# Side-chain substitutions in a nanobody against a mycobacterial SMP-30/gluconolactonase/LRE family protein

The nanobody covers a surface of short strands and neighboring loops in the C-terminal half of the target sequence, which comes from a Mycobacterium SMP-30/gluconolactonase/LRE family protein. Aromatic, aliphatic and proline side chains lie there beside several aspartates. All structures here are computed, and every gain, loss or lack of change is likewise an estimate rather than a measurement.

Target sequence: MFINGLAFTGEGPVGRSLLVTATLSSGLLAYAVAAPGAPSWAQARLVHTFDNGWPDGMLISPSGQAWVALTGADRIDVIDPGGECSAVLDLPAGSFPTNVCIGGAGLDELYVTAAGSQSLLRVRFDPSDPSDPSLL

Starting nanobody: EVQLVESGGGLVQPGGSLRLSCTTSTSLYGFIILGWYRQAPGKQRELVASIFFFGGIRYADSMKGRFTISRDNARNTVFLEMNNLTTEDTAVYYCNAFRLTRRSRGENYWGQGTQVTVSS

Co-folded model of the target and the binder:
Amino acid sequence: MFINGLAFTGEGPVGRSLLVTATLSSGLLAYAVAAPGAPSWAQARLVHTFDNGWPDGMLISPSGQAWVALTGADRIDVIDPGGECSAVLDLPAGSFPTNVCIGGAGLDELYVTAAGSQSLLRVRFDPSDPSDPSLL
Amino acid sequence: EVQLVESGGGLVQPGGSLRLSCTTSTSLYGFIILGWYRQAPGKQRELVASIFFFGGIRYADSMKGRFTISRDNARNTVFLEMNNLTTEDTAVYYCNAFRLTRRSRGENYWGQGTQVTVSS
Repeated sequence: MFINGLAFTGEGPVGRSLLVTATLSSGLLAYAVAAPGAPSWAQARLVHTFDNGWPDGMLISPSGQAWVALTGADRIDVIDPGGECSAVLDLPAGSFPTNVCIGGAGLDELYVTAAGSQSLLRVRFDPSDPSDPSLL
Repeated sequence: EVQLVESGGGLVQPGGSLRLSCTTSTSLYGFIILGWYRQAPGKQRELVASIFFFGGIRYADSMKGRFTISRDNARNTVFLEMNNLTTEDTAVYYCNAFRLTRRSRGENYWGQGTQVTVSS
């Protein structure tokens, strides 16, 4: 198994989990945080299995959703705490996204490392157009 | 289906204050953007203020310093505190919520609007 991205969810000792992406097995896994020793794979909970692509870097939203870069699928999948994919953000074909983070002065932009184009993509959420304040 | 219900509008004198509320039928945590827009008679709808899901806030330049947007996640409610109102703030105020979907497209949800009238 090849582990790649990692992030913690939640706050406090109860309900806190370590999320990891298992790139080669197309999985999002969760480990309970209450154990100080090294967790084993046998005790990981499978949160989500991706249909295609290679899950790599991720960020966790304030609501506990995982925004996961899928390198081979040129998109970001948004996985709810319960393990369902609730949203998809398509990226340019051939971008090969590897990681994602939030940025911008107002924390209103996603930044995506795009290994395929050897570039940094910026996805901006712009509410200033009331006729179409959608993702651009 | 997501429903947004605005309240708190009404008649107020110049220099007065109002607090608008927008209650959603679902958790606020699913939305990328929560915002307030307004439309005065004969004008296009314009942004007043927005909150992004990581907590960033944006105000239209003309509202800066007078208006405050906030959210109460436990009550699924977004607020707009409006201070030092003038007659030019007379408009219908709309709550908006935006989220991504599994079809790689956003969905916008709008309330029915609440009237704010600033008049002597």

Residues are numbered sequentially along each chain, without an antibody numbering scheme. Each step modifies the working design, the best so far, and is compared with it.

## Step 1: glycine 30 to leucine, isoleucine 57 to proline, glycine 106 to serine

Together, these substitutions are predicted to be strongly deleterious. The binder's Gly30 (CDR1) and Gly106 (CDR3) have no stable contacts, and its Ile57 (CDR2) only grazes target Gly106, yet the variant cannot be placed reliably. Lost contacts explain little. Removing glycines and adding proline may restrict the loops' shapes, but no single substitution can be blamed.

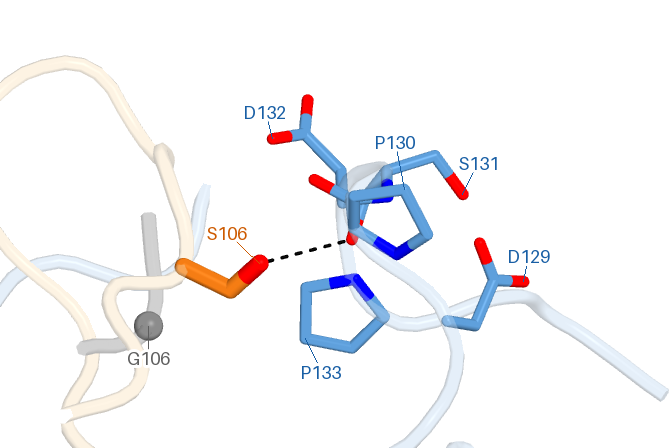
Glycine 106 to serine near target Asp132 and Pro133, with the old side chain gray, the new one orange and target residues blue. Throughout, dashed lines are the polar contacts of just the one model drawn; only those that persist from model to model count as bonds in the text.

## Step 2: phenylalanine 54 to asparagine

Asparagine at this CDR2 position is predicted to be harmful. The binder's Phe54 rests against target Leu59, Ser61, Pro62, Ile102 and Leu107, a largely nonpolar patch. A small amide probably covers it poorly, and the variant's position on the target becomes uncertain.

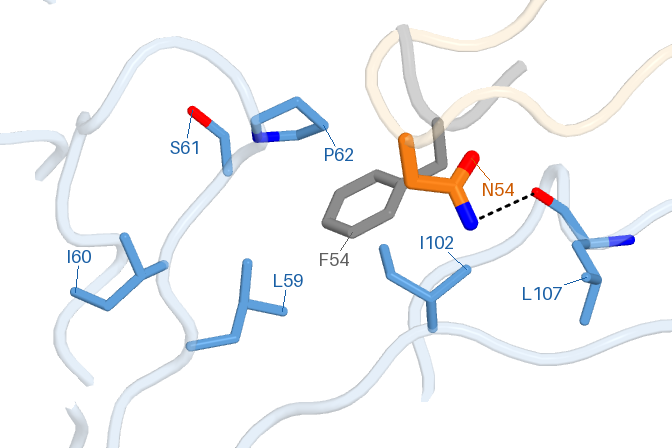
Phenylalanine 54 to asparagine, with target Leu59, Pro62, Ile102 and Leu107.

## Step 3: glycine 30 to aspartate, isoleucine 33 to valine, phenylalanine 52 to tyrosine

This set is predicted to be neutral and is not kept. The binder's Asp30, like the glycine, finds no lasting partner. Its shorter Val33 keeps target Pro127 but loses Phe125. In CDR2, Tyr52 still meets target Asp108, but trades packing on Phe125 and Pro127 for a hydrogen bond to the Phe125 backbone.

Binder framework residues also let go: Tyr37 of the target's Pro127 backbone and Pro130, and Leu47 of Pro127. The new bond may offset the lost packing.

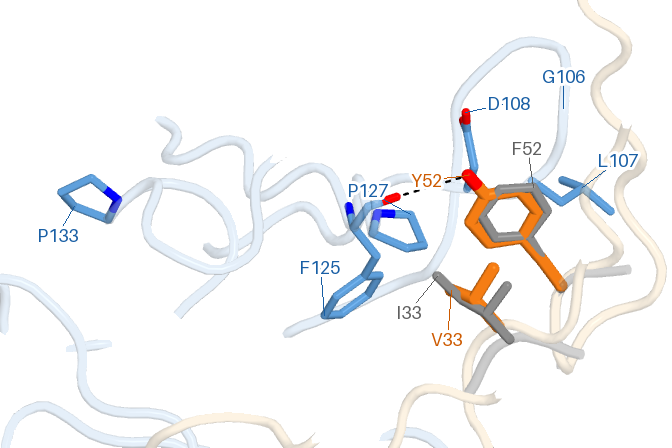
Phenylalanine 52 to tyrosine and isoleucine 33 to valine, with target Asp108, Phe125 and Pro127.

## Step 4: leucine 100 to valine

Although chemically modest, this CDR3 substitution is predicted to be strongly harmful. The binder's Leu100 lies against target Trp67 and Leu135, whereas the valine variant has no dependable placement. Valine is shorter and branches nearer the backbone, so it may fall short of those partners.

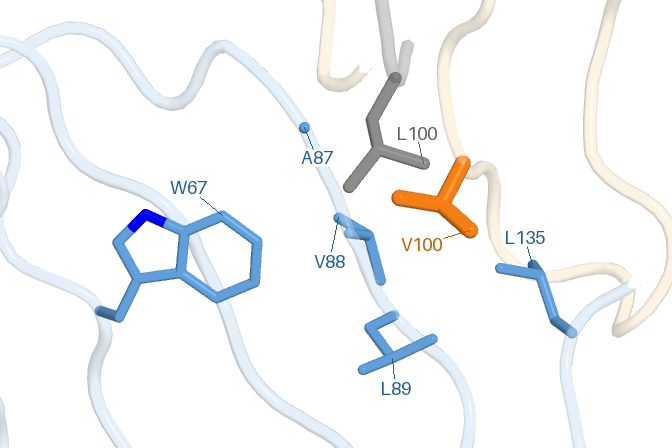
Leucine 100 to valine, with target Trp67 and Leu135.

## Step 5: isoleucine 33 to valine, phenylalanine 52 to tyrosine, phenylalanine 53 to leucine

The combination is predicted to be harmless but no improvement, so the working design stands. The binder's Val33 and Tyr52 behave as in step 3, and the same framework contacts disappear. Position 53 leaves target Ser61, Trp67 and Ile102 for Pro62.

The nanobody shifts: its Phe54 reaches target Trp67, its Ser104 meets target Leu89, and its Gly56 forms a backbone hydrogen bond with target Gly106. This rearrangement may compensate for the missing ring at 53.

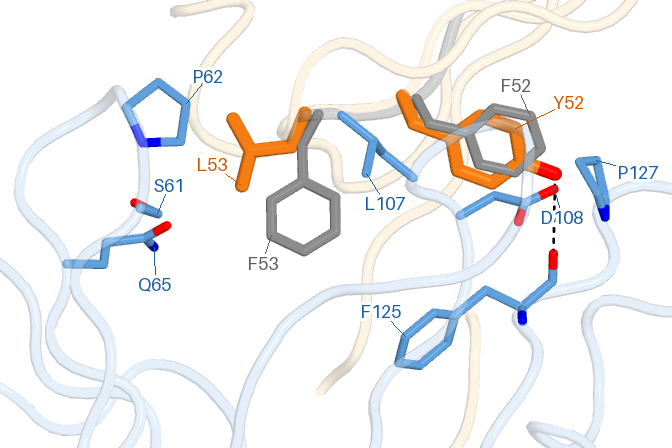
Phenylalanine 52 to tyrosine and phenylalanine 53 to leucine, with target Pro62, Asp108 and Phe125.

## Step 6: leucine 100 to serine

Serine here is predicted to be deleterious, and the modelled complex is unreliable. Small and polar, it presumably cannot replace leucine's hydrophobic packing on target Trp67 and Leu135. Like valine, it lacks the reach.

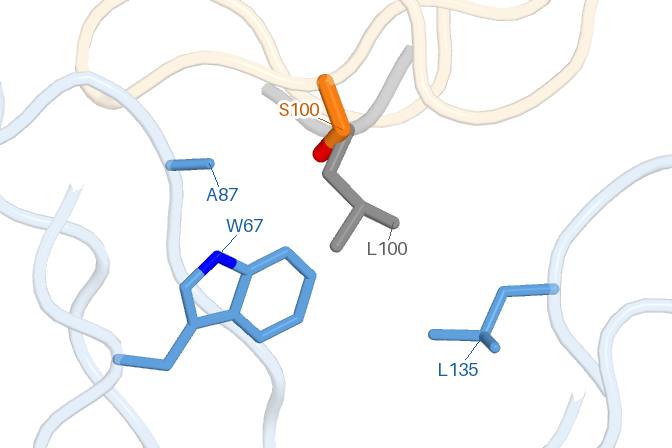
Leucine 100 to serine, overlaid on the working design's pose, with target Trp67, Ala87 and Leu135.

## Step 7: arginine 102 to serine

Shortening this CDR3 side chain is predicted to be harmful. The binder's Arg102 lies along target Cys85 and Ser86 without forming a salt bridge, and with serine no clear binding arrangement emerges. Arginine's length may matter here, since a long side chain offers packing surface as well as charge.

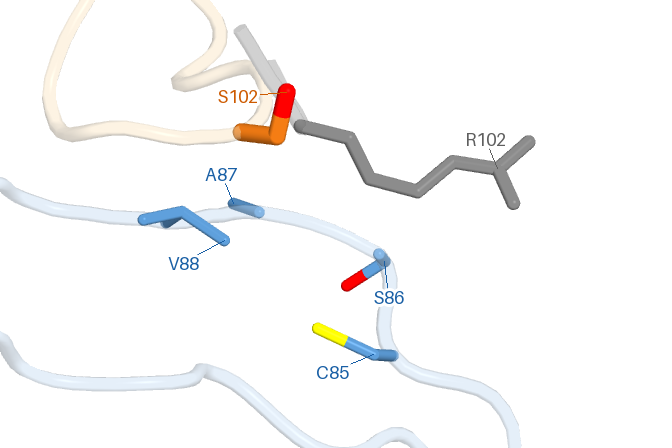
Arginine 102 to serine, overlaid on the working design's pose, with target Cys85 and Ser86.

## Step 8: phenylalanine 52 to threonine, isoleucine 57 to threonine, arginine 58 to aspartate

These CDR2 substitutions are jointly predicted to be highly deleterious, leaving the binder's placement unresolved. Its Phe52 ring, which covers target Asp108, Phe125 and Pro127, is removed, along with the marginal Ile57. Its Arg58 forms salt bridges with target Asp108 and Asp126, though it also sits near target Arg124. Aspartate would ease that repulsion but face the acidic pair. Ring loss and charge reversal are both plausible causes.

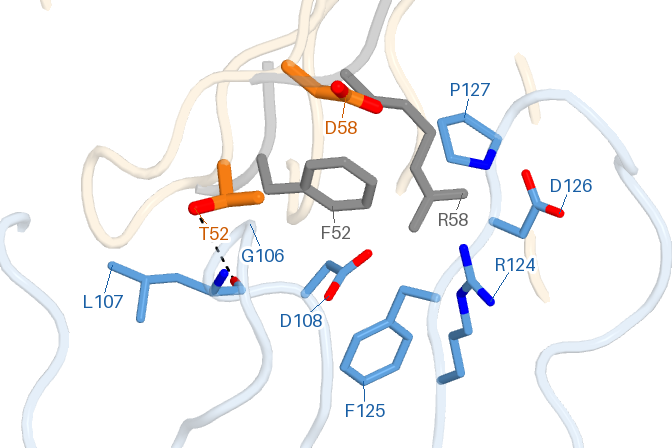
Phenylalanine 52 to threonine and arginine 58 to aspartate, with target Asp108, Arg124, Phe125 and Asp126.

## Step 9: phenylalanine 54 to glutamine, phenylalanine 98 to valine, threonine 101 to arginine

The three together are predicted to be very harmful, and no trustworthy complex results. Glutamine, like asparagine earlier, brings an amide to the nonpolar patch around target Leu59 and Ile102. Valine removes the CDR3 ring that meets target Pro133 and Leu135. The binder's Thr101 bonds to target Val88 backbone to backbone, which arginine could in principle also do. Their separate effects are unknown.

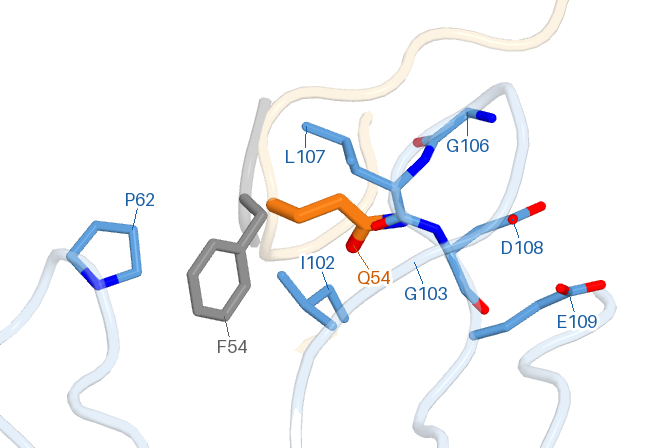
Phenylalanine 54 to glutamine, overlaid on the working design's pose, with target Pro62, Ile102 and Leu107.

## Step 10: phenylalanine 52 to leucine, phenylalanine 98 to tryptophan, serine 104 to alanine

As a group, these are predicted to be deleterious. Leucine removes the flat ring beside target Phe125 and Pro127, while tryptophan enlarges the one beside target Pro133 and Leu135. The binder's Ser104 touches target Val88 and hydrogen-bonds to Asp90 and its backbone, and alanine has no hydroxyl to offer. The variant's orientation is too uncertain to show which substitution matters.

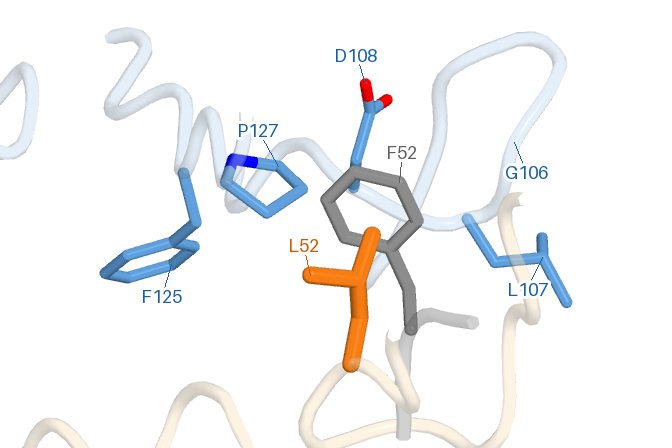
Phenylalanine 52 to leucine, with target Asp108, Phe125 and Pro127.

## Step 11: serine 50 to glycine

Glycine at the start of CDR2 is predicted to be neutral and is not adopted. The binder's Ser50 touches target Pro127, and glycine gives up that contact. It seems dispensable, perhaps because binder Ile33, Leu47 and Phe52 also surround the proline.

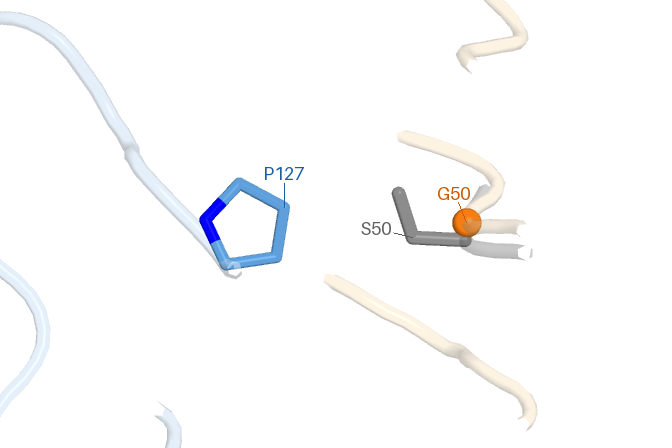
Serine 50 to glycine, with target Pro127.

## Step 12: glycine 56 to asparagine

Adding this CDR2 side chain is predicted to be harmful. The binder's Gly56 only brushes target Gly106 and Leu107, yet the asparagine variant settles into no convincing position. There may be little room here, or the loop may need glycine's backbone flexibility.

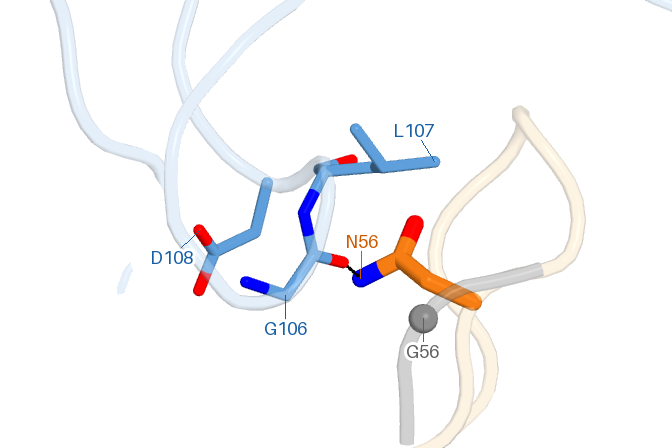
Glycine 56 to asparagine, with target Gly106, Leu107 and Asp108.

## Step 13: leucine 100 to threonine

Threonine is predicted to be strongly deleterious, again without a reliable placement. All the replacements so far are shorter than leucine, suggesting that target Trp67 and Leu135 require its reach. Threonine and valine fare worse than serine, so branching beside the backbone may add a further cost.

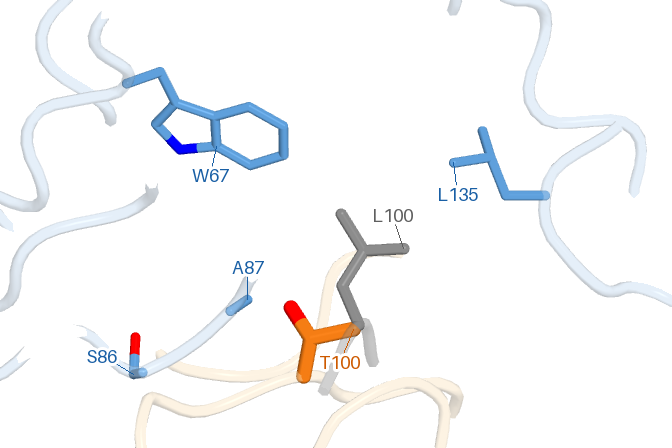
Leucine 100 to threonine, overlaid on the working design's pose, with target Trp67, Ala87 and Leu135.

## Step 14: glycine 56 to lysine

Lysine is predicted to be severely harmful, more so than asparagine. Glycine's light touch on target Gly106 and Leu107 gives way to an ill-defined complex, even though target Asp108 offers an opposite charge nearby. Crowding or a disturbed loop would fit both results.

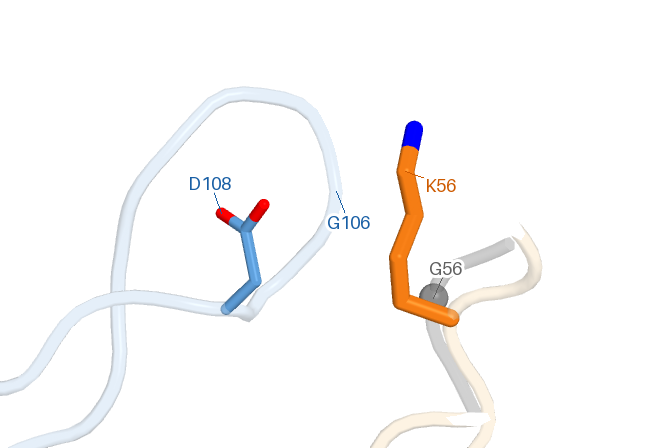
Glycine 56 to lysine, with target Gly106 and Asp108.

## Step 15: phenylalanine 98 to tryptophan

On its own, this substitution is predicted to be strongly beneficial, and it enters the working design. The larger ring keeps target Pro133 and exchanges Leu135 for Phe125, plausibly fitting this aromatic and proline surface more fully. Elsewhere in CDR3, Leu100 gains target Ala87, and Ser104 adds hydrogen bonds to the target's Val88 backbone.

Step 10 also contained this tryptophan, so its loss probably arose from binder Leu52, Ala104 or their combination with it.

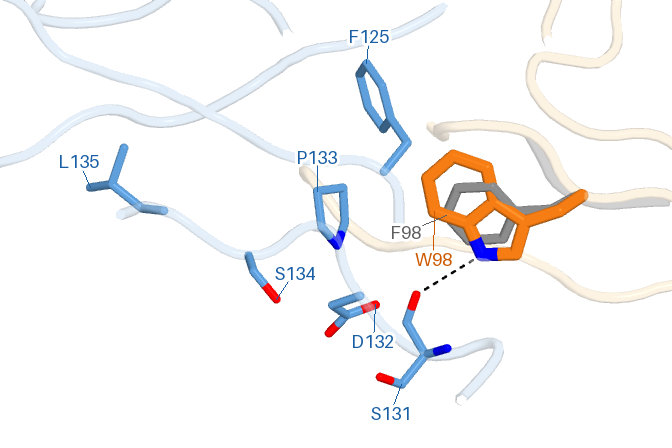
Phenylalanine 98 to tryptophan, with target Phe125, Pro133 and Leu135.

## Step 16: tyrosine 29 to valine, phenylalanine 53 to valine, glycine 106 to isoleucine

Added to the Trp98 design, these substitutions are predicted to be helpful and are carried forward. In CDR1, Val29 keeps target Ser63 and releases Pro62. The binder's Val53 keeps target Trp67 but gives up Ser61 and Ile102. Its Gly106, whose backbone bonds to target Asp132 in the Trp98 design, becomes an isoleucine lying against target Phe125 and Pro133.

The neighbors adjust too. Binder Tyr37 gains packing on target Pro127, binder Phe52 trades target Pro127 for Leu110, and binder Phe54 trades target Pro62 and Leu107 for Ile60. The added hydrophobic cover at 106 is a plausible contributor, but no substitution is tested alone.

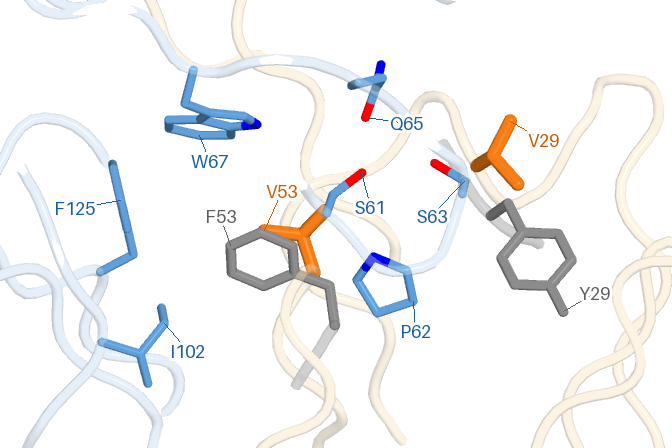
Phenylalanine 53 to valine and tyrosine 29 to valine, with target Pro62, Ser63, Trp67 and Ile102.

## The resulting design

The best design overall carries Val29, Val53, Trp98 and Ile106. It is predicted to be much better than the starting nanobody, and its interface is modelled with confidence.

Final nanobody: EVQLVESGGGLVQPGGSLRLSCTTSTSLVGFIILGWYRQAPGKQRELVASIFVFGGIRYADSMKGRFTISRDNARNTVFLEMNNLTTEDTAVYYCNAWRLTRRSRIENYWGQGTQVTVSS

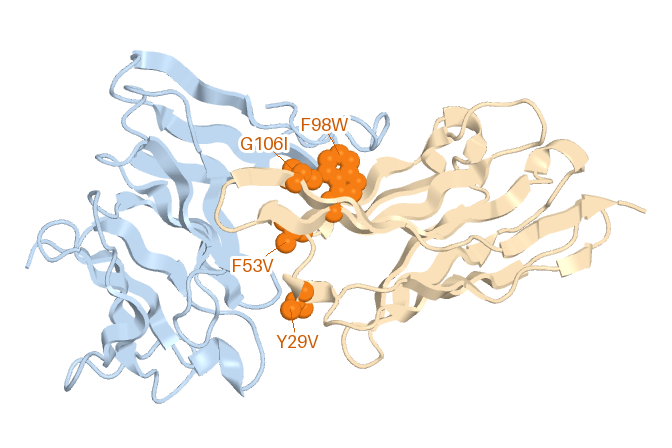
The whole final complex, with the target pale blue, the binder pale orange and the side chains that differ from the start as orange spheres.

## What this target wants from a binder

The predictions favor well-fitted hydrophobic side chains at three binder positions. Tryptophan at 98 covers the target's Phe125 and the prolines at 127, 130 and 133. Leucine at 100 reaches target Trp67 and the Ala87 to Leu89 strand. Phenylalanine at 54 covers the patch around target Leu59, Trp67 and Ile102. Long Arg102 is also preferred to serine against target Cys85 and Ser86, and glycine is preferred at binder position 56.

Evidence from combined substitutions more tentatively supports an aromatic ring at binder position 52, Ile106 against target Phe125 and Pro133, and Arg58 paired with target Asp126. The same holds for binder Thr101 and Ser104, which hydrogen-bond along the target's Val88 to Asp90 strand. Smaller side chains appear acceptable at binder positions 29, 50 and 53.

In the binder, the predictions argue against shorter residues at 100, amides at 54, serine at 102, and asparagine or lysine at 56. Reversing the charge at 58 is also suspect, though untested alone.